# Shaping a minibinder against a DUF3224 protein

The starting design is a helical minibinder of 63 residues that lays its second and third helices against the strands of a DUF3224 domain-containing protein from Pseudomonadota. All structures and binding outcomes described here are computed rather than measured.

Target sequence: MNVKPIFSIFLILAAQAAYAGGGTMQIQGDFDVKLTPQTSADSPPWGRQRIEKTFHGPLAGSSIGEMLAVRTEVKGSAGYVALEQVSATLAGRKGTFFLQHSGLMDHGAPTLTVSVVPDSATGELKGLKGTMIIQIEGGKHSYGFSYSLP

Starting binder: MDEEEEAREEFKNLVKERGNWKFKNDEEAKAQFEWFKGASGRPSLDGLDAEEAVELYRFFNRV

Backbone model:
Amino acid sequence: MNVKPIFSIFLILAAQAAYAGGGTMQIQGDFDVKLTPQTSADSPPWGRQRIEKTFHGPLAGSSIGEMLAVRTEVKGSAGYVALEQVSATLAGRKGTFFLQHSGLMDHGAPTLTVSVVPDSATGELKGLKGTMIIQIEGGKHSYGFSYSLP
Amino acid sequence: MDEEEEAREEFKNLVKERGNWKFKNDEEAKAQFEWFKGASGRPSLDGLDAEEAVELYRFFNRV
């Protein structure tokens, strides 16, 4: 039975994630990534890479995926898409989900979205929604993950 | 060193110097160079300047 500490703006909190749906959580961590070039027999006008990741921190696990990418004749204009399936423990909950990447660079100005594919999550992560920010500093990859569970 | 190998060395050095990345070995650097060519959709690296190469490398490696 939930004993109700008073929450409000005074930040008196109970750990209610297991009982409450909805709230948006924010976590951060590092990951390792290996990108392996792929060849195509038909030599398409884009590049392909296999993605393999190991996530560390509150999102802990691995992923596999693929990336398609192009650059154009215009300096600093390029794009990529990717899909990857994550198998992980997220803040103590186990399951799988898909992340979809959409990246554009427009004359050197990048925009990137990384989103949980709706209704792709399994196990204890069923109903997961979220977005991820990826940063690279000194060759080191890190994530910021904003998510909610029902 | 032929023209492609020279371009690969320049790419490797620029990414290391300006991108603040370090390749583990020559095989990794070569694989990354070949991936960057494959990602381009262009038949060569002609006309790609150093700053653009670093920008694109950083962009495509934010995966």

From helix 2, binder W35 rests against target P37, Q49 and M67. From helix 3, binder F59 and F60 cover a largely nonpolar patch around target A78 and Y80. In the connecting loop, binder R42 and D49 form salt bridges with target E73 and K75.

Each design is made from the best one so far, called the parent.

## The rim and the aromatic core

Design 1 combines N20I and N61S. Binder N20 lies against target G138, and the backbone of N61 hydrogen-bonds to target H141. For this variant, the predicted interface is far better, and it becomes the parent. I20 only grazes target G139 and S61 keeps the backbone bond, so the contacts do not explain the gain.

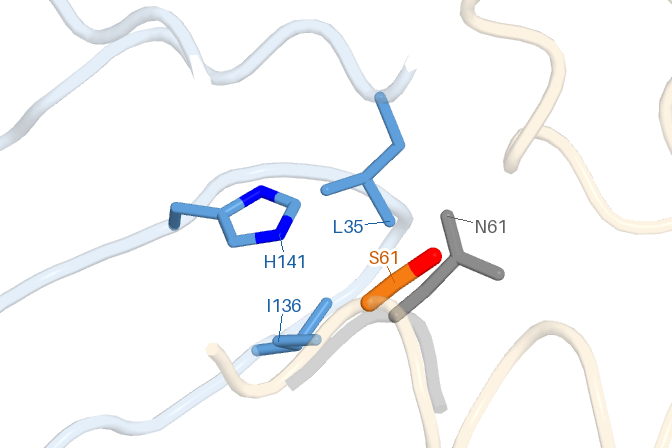
N61S near target L35, I136 and H141, with the old side chain gray, the new one orange and target residues blue. The close-ups each come from a single predicted structure, whose polar contacts are dashed; the text follows the consensus of the predictions, so the two can differ.

Design 2 makes W35H, E55W and F60V. Binder W35 spans target P37, G47 to Q49, M67 and A69; E55 brushes target M105; and F60 covers target M67, A69 and Y80. The edits are predicted to leave the binder holding far less tightly, so the parent stays. No reliable bound arrangement emerges. Shrinking two central aromatic residues is a plausible cause.

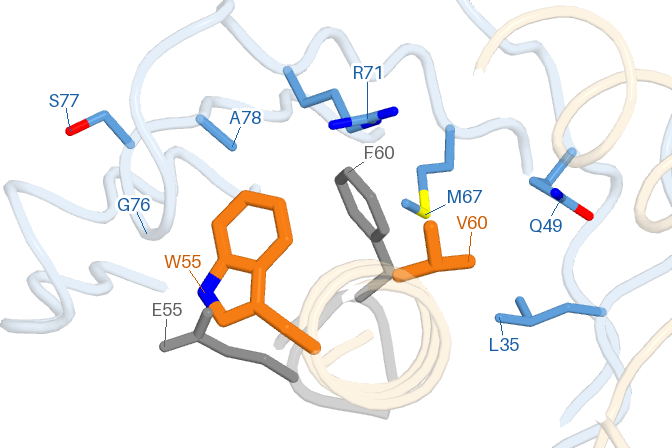
F60V and E55W, with target residues including Q49, M67, R71 and A78.

Design 3 makes W35F alone, replacing a tryptophan that also hydrogen-bonds to the backbone of target R48. The computed outcome is a large loss of binding, and the edit is dropped. F35 keeps most of the packing but loses that bond and the contact with target M67, while binder Q32 loses its bond to target Q49. The site probably needs both the breadth of the indole ring and its NH donor.

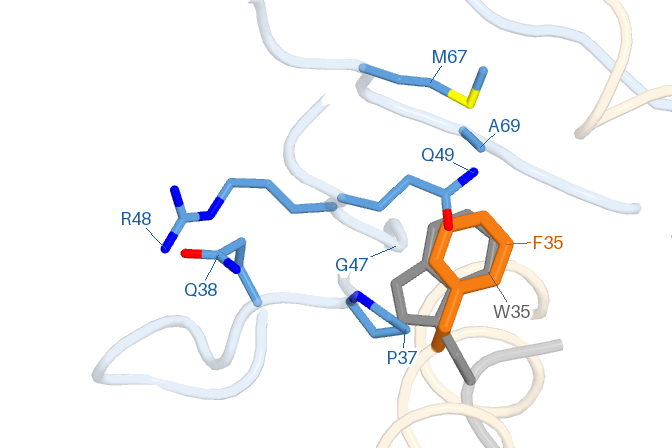
W35F among target P37, R48, Q49 and M67.

Design 4 brings together Q32W, L48Q and F60L. Binder Q32 hydrogen-bonds to target Q49, L48 skims target R71, and F60 sits over target M67, A69 and Y80. The modelled interface binds far worse, and the parent stands. With no dependable placement of the binder, the removal of a polar partner for target Q49 is only one candidate explanation.

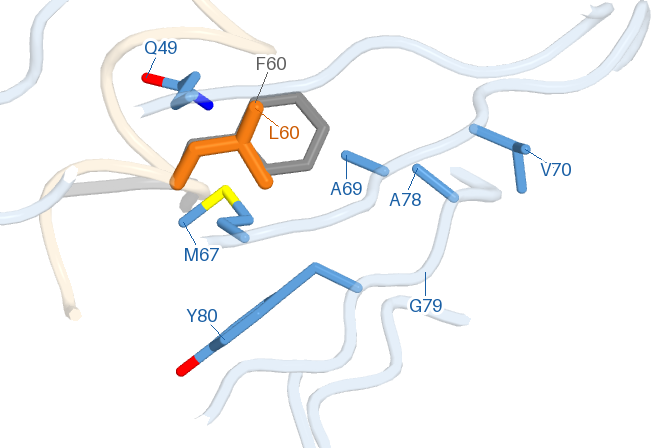
F60L beside target M67, A69 and Y80.

Design 5 pairs W35Y, at the site over target R48 and Q49, with F59T, whose original ring lies across target A78 to Y80, G103 to M105, and P110. Predicted binding is far less tight, and neither edit is kept. The complex cannot be modelled with confidence. Tyrosine places its donor differently from tryptophan, and threonine offers little nonpolar surface, so either could contribute.

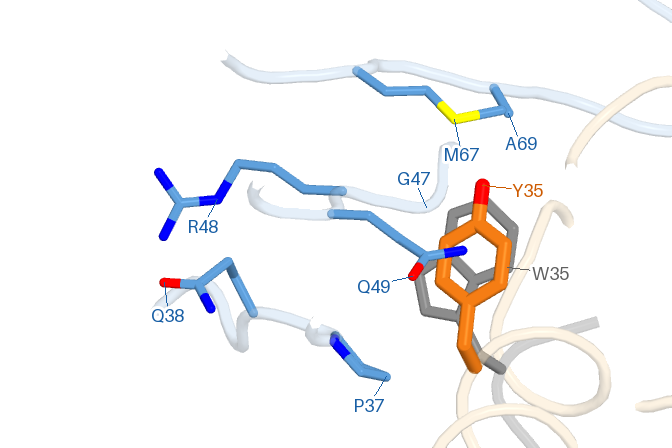
W35Y with target P37, G47, R48 and Q49.

## The central loop and helix 3

Design 6 makes G41Y, L45D and F60L. Binder G41 and L45 lightly touch target P45 and R71 respectively, while F60 covers target M67, A69 and Y80. The predicted outcome is a loss of binding, so the parent remains. L60 keeps the same partners and Y41 gains a backbone bond to target R71, but D45 makes no lasting contact and binder R42 loses its salt bridge to target E73. A disturbed loop or the smaller side chain at position 60 may be responsible.

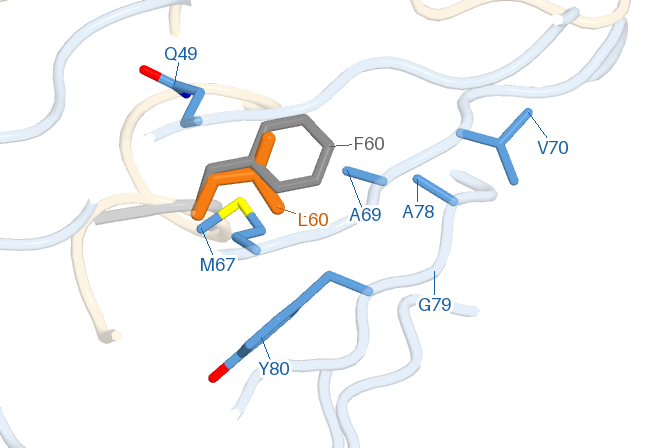
F60L facing target M67, A69, A78 and Y80.

Design 7 makes only F59L, on the patch around target Y80 and M105. For this variant, the interface is predicted to bind better, and the edit is carried forward. L59 still meets target A78, Y80 and G103 to M105, giving up G79 and P110. Leucine may fit this surface more comfortably than a rigid ring, despite touching less of it.

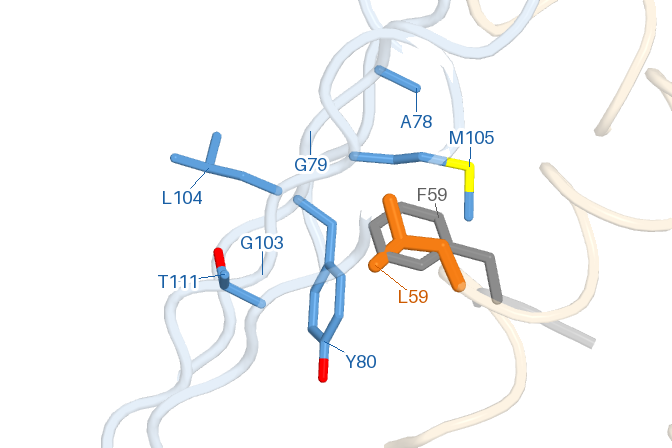
F59L against target A78, Y80, G103 and M105.

Design 8 combines N13K and S44L. Binder N13, in helix 1, has no stable target partner, and loop residue S44 just reaches target R71. The pair is expected to weaken binding greatly and is discarded. No trustworthy pose is available to explain why, although losing a small polar residue could unsettle the loop.

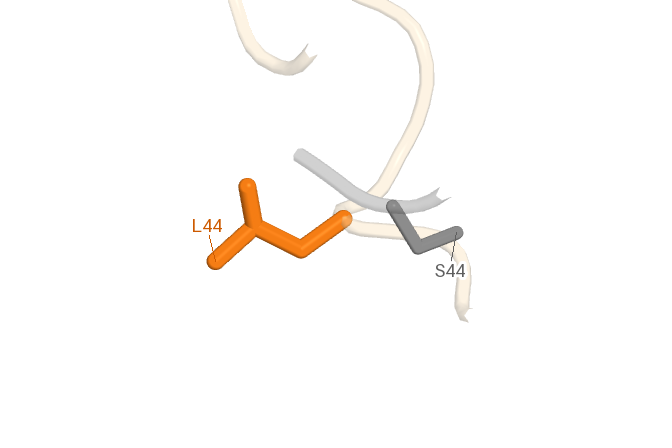
S44L, with the variant overlaid on the parent's pose and no target residue near enough to draw.

## The first loop and the tail

Design 9 makes W21K in the first loop, where the parent's tryptophan lies against target V33, L35 and H141. The computed outcome is a large loss of binding, and tryptophan stays. K21 finds no steady partner. A flexible, charged side chain is probably a poor cover for these mostly nonpolar strand residues.

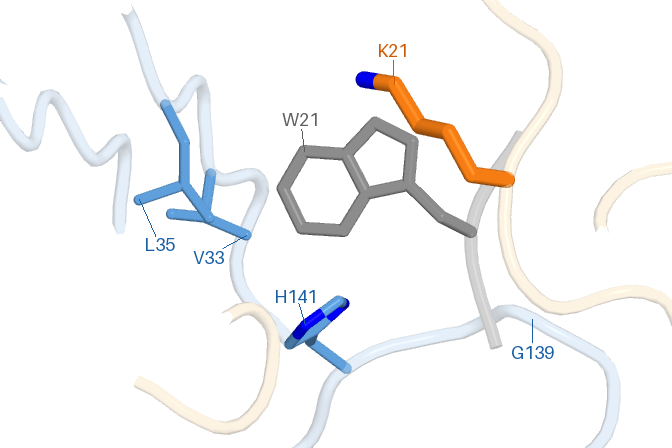
W21K near target V33, L35, G139 and H141.

Design 10 introduces A31T, L56F and V63M. Binder A31 grazes target P37, L56 meets target R71 and G76, and V63 nestles against target L35, M67 and Y80. The predicted interface is far worse, and the parent is retained. T31 contacts target P37, F56 contacts target V70, R71 and A78, and M63 adds target I51, while binder W35 loses its packing with target R48. The larger side chains may push the core out of position.

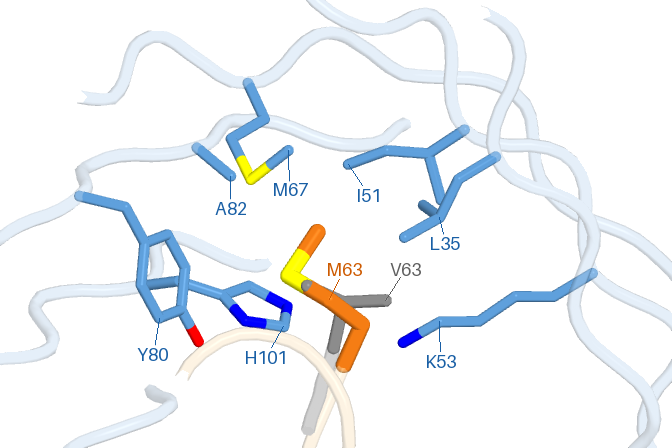
V63M among target L35, I51, M67 and Y80.

## Helix 2 and the surrounding edges

Design 11 makes G38Y, A39V and R62S. Binder G38 has no stable contact, A39 shares a backbone bond with target R71, and R62 lies along target L112, I134 and I136. These edits are predicted to tighten binding, and all enter the parent. Y38 rests against target W46 and G47 and hydrogen-bonds to the backbone of P44. V39 meets target A69 and V70, while S62 keeps only a backbone bond to target Y80. The new helix 2 contacts plausibly outweigh the packing lost at the tail.

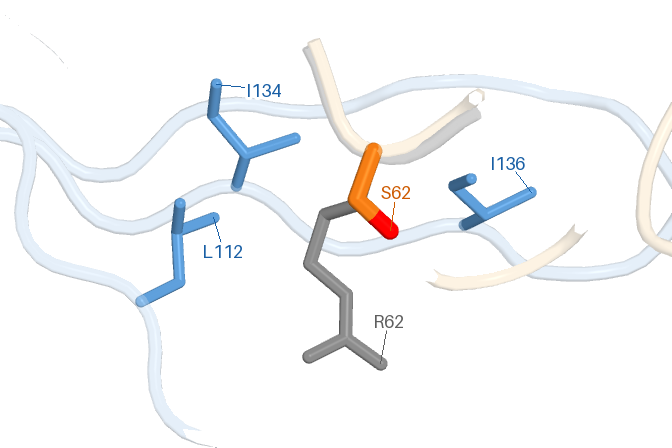
R62S beside target L112, I134 and I136.

Design 12 makes K22H, Y38L and P43Y. Binder K22 brushes target G138 and G139, Y38 engages target P44, W46 and G47, and P43 has no regular partner. The modelled outcome is a loss of binding, and the edits are set aside. H22 touches target G139, but neither L38 nor Y43 holds a contact. Losing the tyrosine's ring and hydroxyl is a likely cause, though it is not isolated.

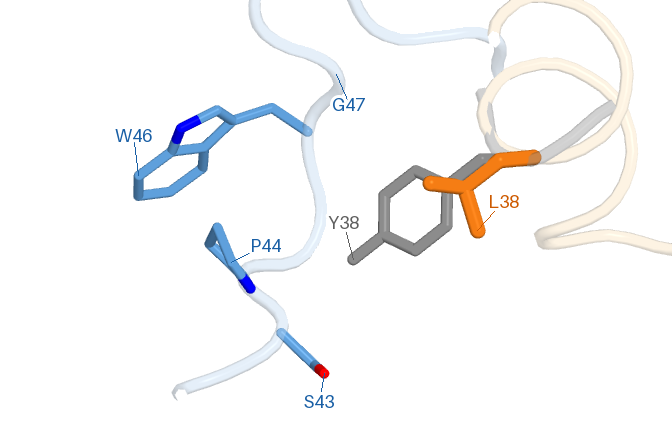
Y38L near target S43, P44, W46 and G47.

Design 13 makes S40A, V54A and E55A. The backbone of binder S40 bonds to target R71, V54 has no consistent contact, and E55 lies against target M105. For this variant, the computed interface binds better, and it becomes the parent. A40 and A55 preserve those contacts, A54 remains free of the target, and binder R58 gains a bond to the backbone of target I136. Alanine's preference for helices may help, as may removing a charge beside methionine.

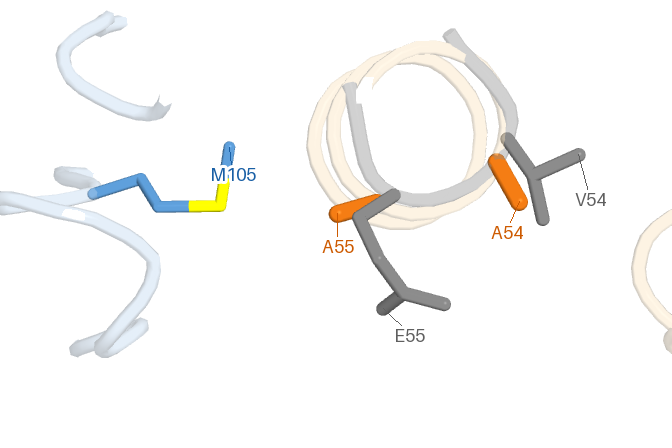
E55A and V54A with target M105.

Design 14 combines Q32M, Y38L and S62A. Binder Q32 hydrogen-bonds to target Q49 and the L35 backbone, Y38 to the target backbone at S43 and P44, and the S62 backbone to target Y80. The edits are expected to leave binding far weaker, and none is kept. No convincing complex results. Methionine and leucine cannot make the side-chain hydrogen bonds they replace, which may account for the loss.

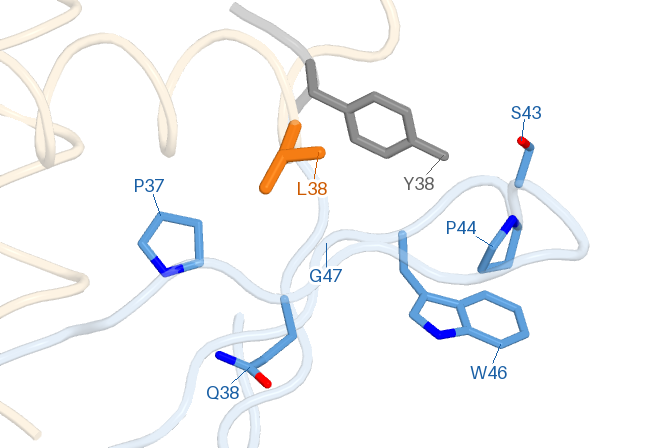
Y38L with target P37, S43, P44 and W46.

## The strand surface and flanking loops

Design 15 restores phenylalanine through L59F, where leucine contacts target A78, Y80, G103 and L104. The predicted outcome is a loss of binding, so leucine stays. F59 adds target G79 and M105, but binder W35 loses target M67 and binder A55 loses target M105. Together with design 7, this suggests that the ring's extra bulk costs more than its contacts return.

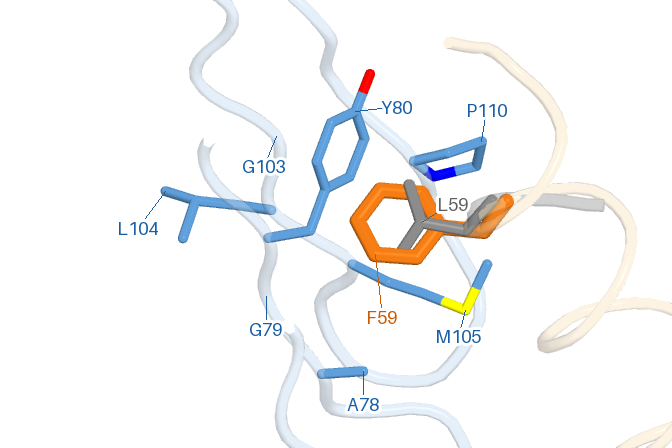
L59F over target A78, G79, Y80 and M105.

Design 16 pairs G19D with P43F. Binder G19 shares backbone bonds with target G138 and G139, and P43 rests against target T72 and E73. The modelled interface binds worse, and the parent is unchanged. D19 still touches target G138 but bonds only to G139, while F43 adds target R71. Glycine's flexibility and proline's rigidity may each help shape their loops, and their effects cannot be separated here.

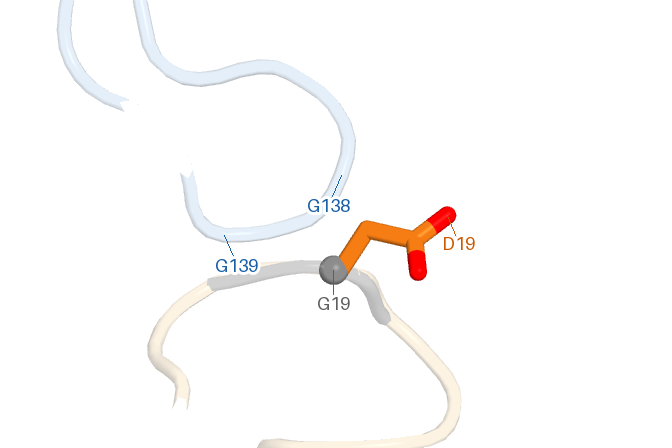
G19D beside target G138 and G139.

## What the target wants from a binder

The best binder overall is design 13, predicted to bind far better than the start, with a confidently modelled interface. It carries N20I, G38Y, A39V, S40A, V54A, E55A, F59L, N61S and R62S.

Final binder: MDEEEEAREEFKNLVKERGIWKFKNDEEAKAQFEWFKYVAGRPSLDGLDAEEAAALYRLFSSV

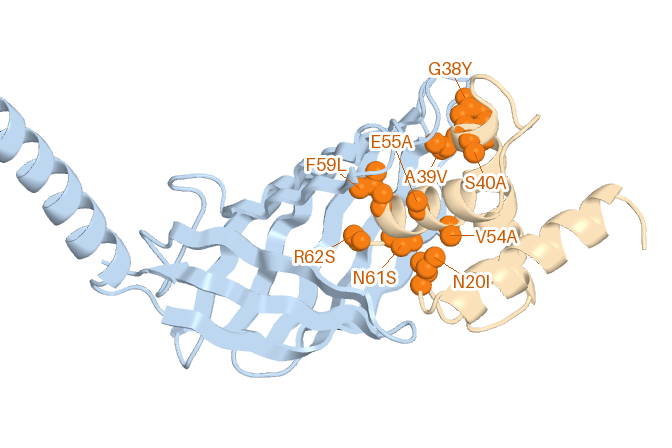
The final complex, with the target pale blue, the binder pale orange and side chains that differ from the start as orange spheres.

The predictions most clearly favor tryptophan at binder position 35, to cover the central strands and bond to the target R48 backbone; tryptophan at 21, over target V33 and L35; and leucine rather than phenylalanine at 59, beside target Y80. Single edits support each choice.

Combined edits give less certain support to binder Q32 and Y38 as hydrogen-bonding partners, F60 over target A69 and Y80, compact nonpolar residues at 39, 55 and 63, and G19 and P43 in the loops. At the rim of the final model, binder D49 and E52 pair with target K75 and R71.

The predictions disfavor replacing either tryptophan, stripping helix 2 of its hydrogen-bonding side chains, and adding bulk where helix 3 and the tail already fit. Extra contacts alone are a poor guide to predicted binding on this surface.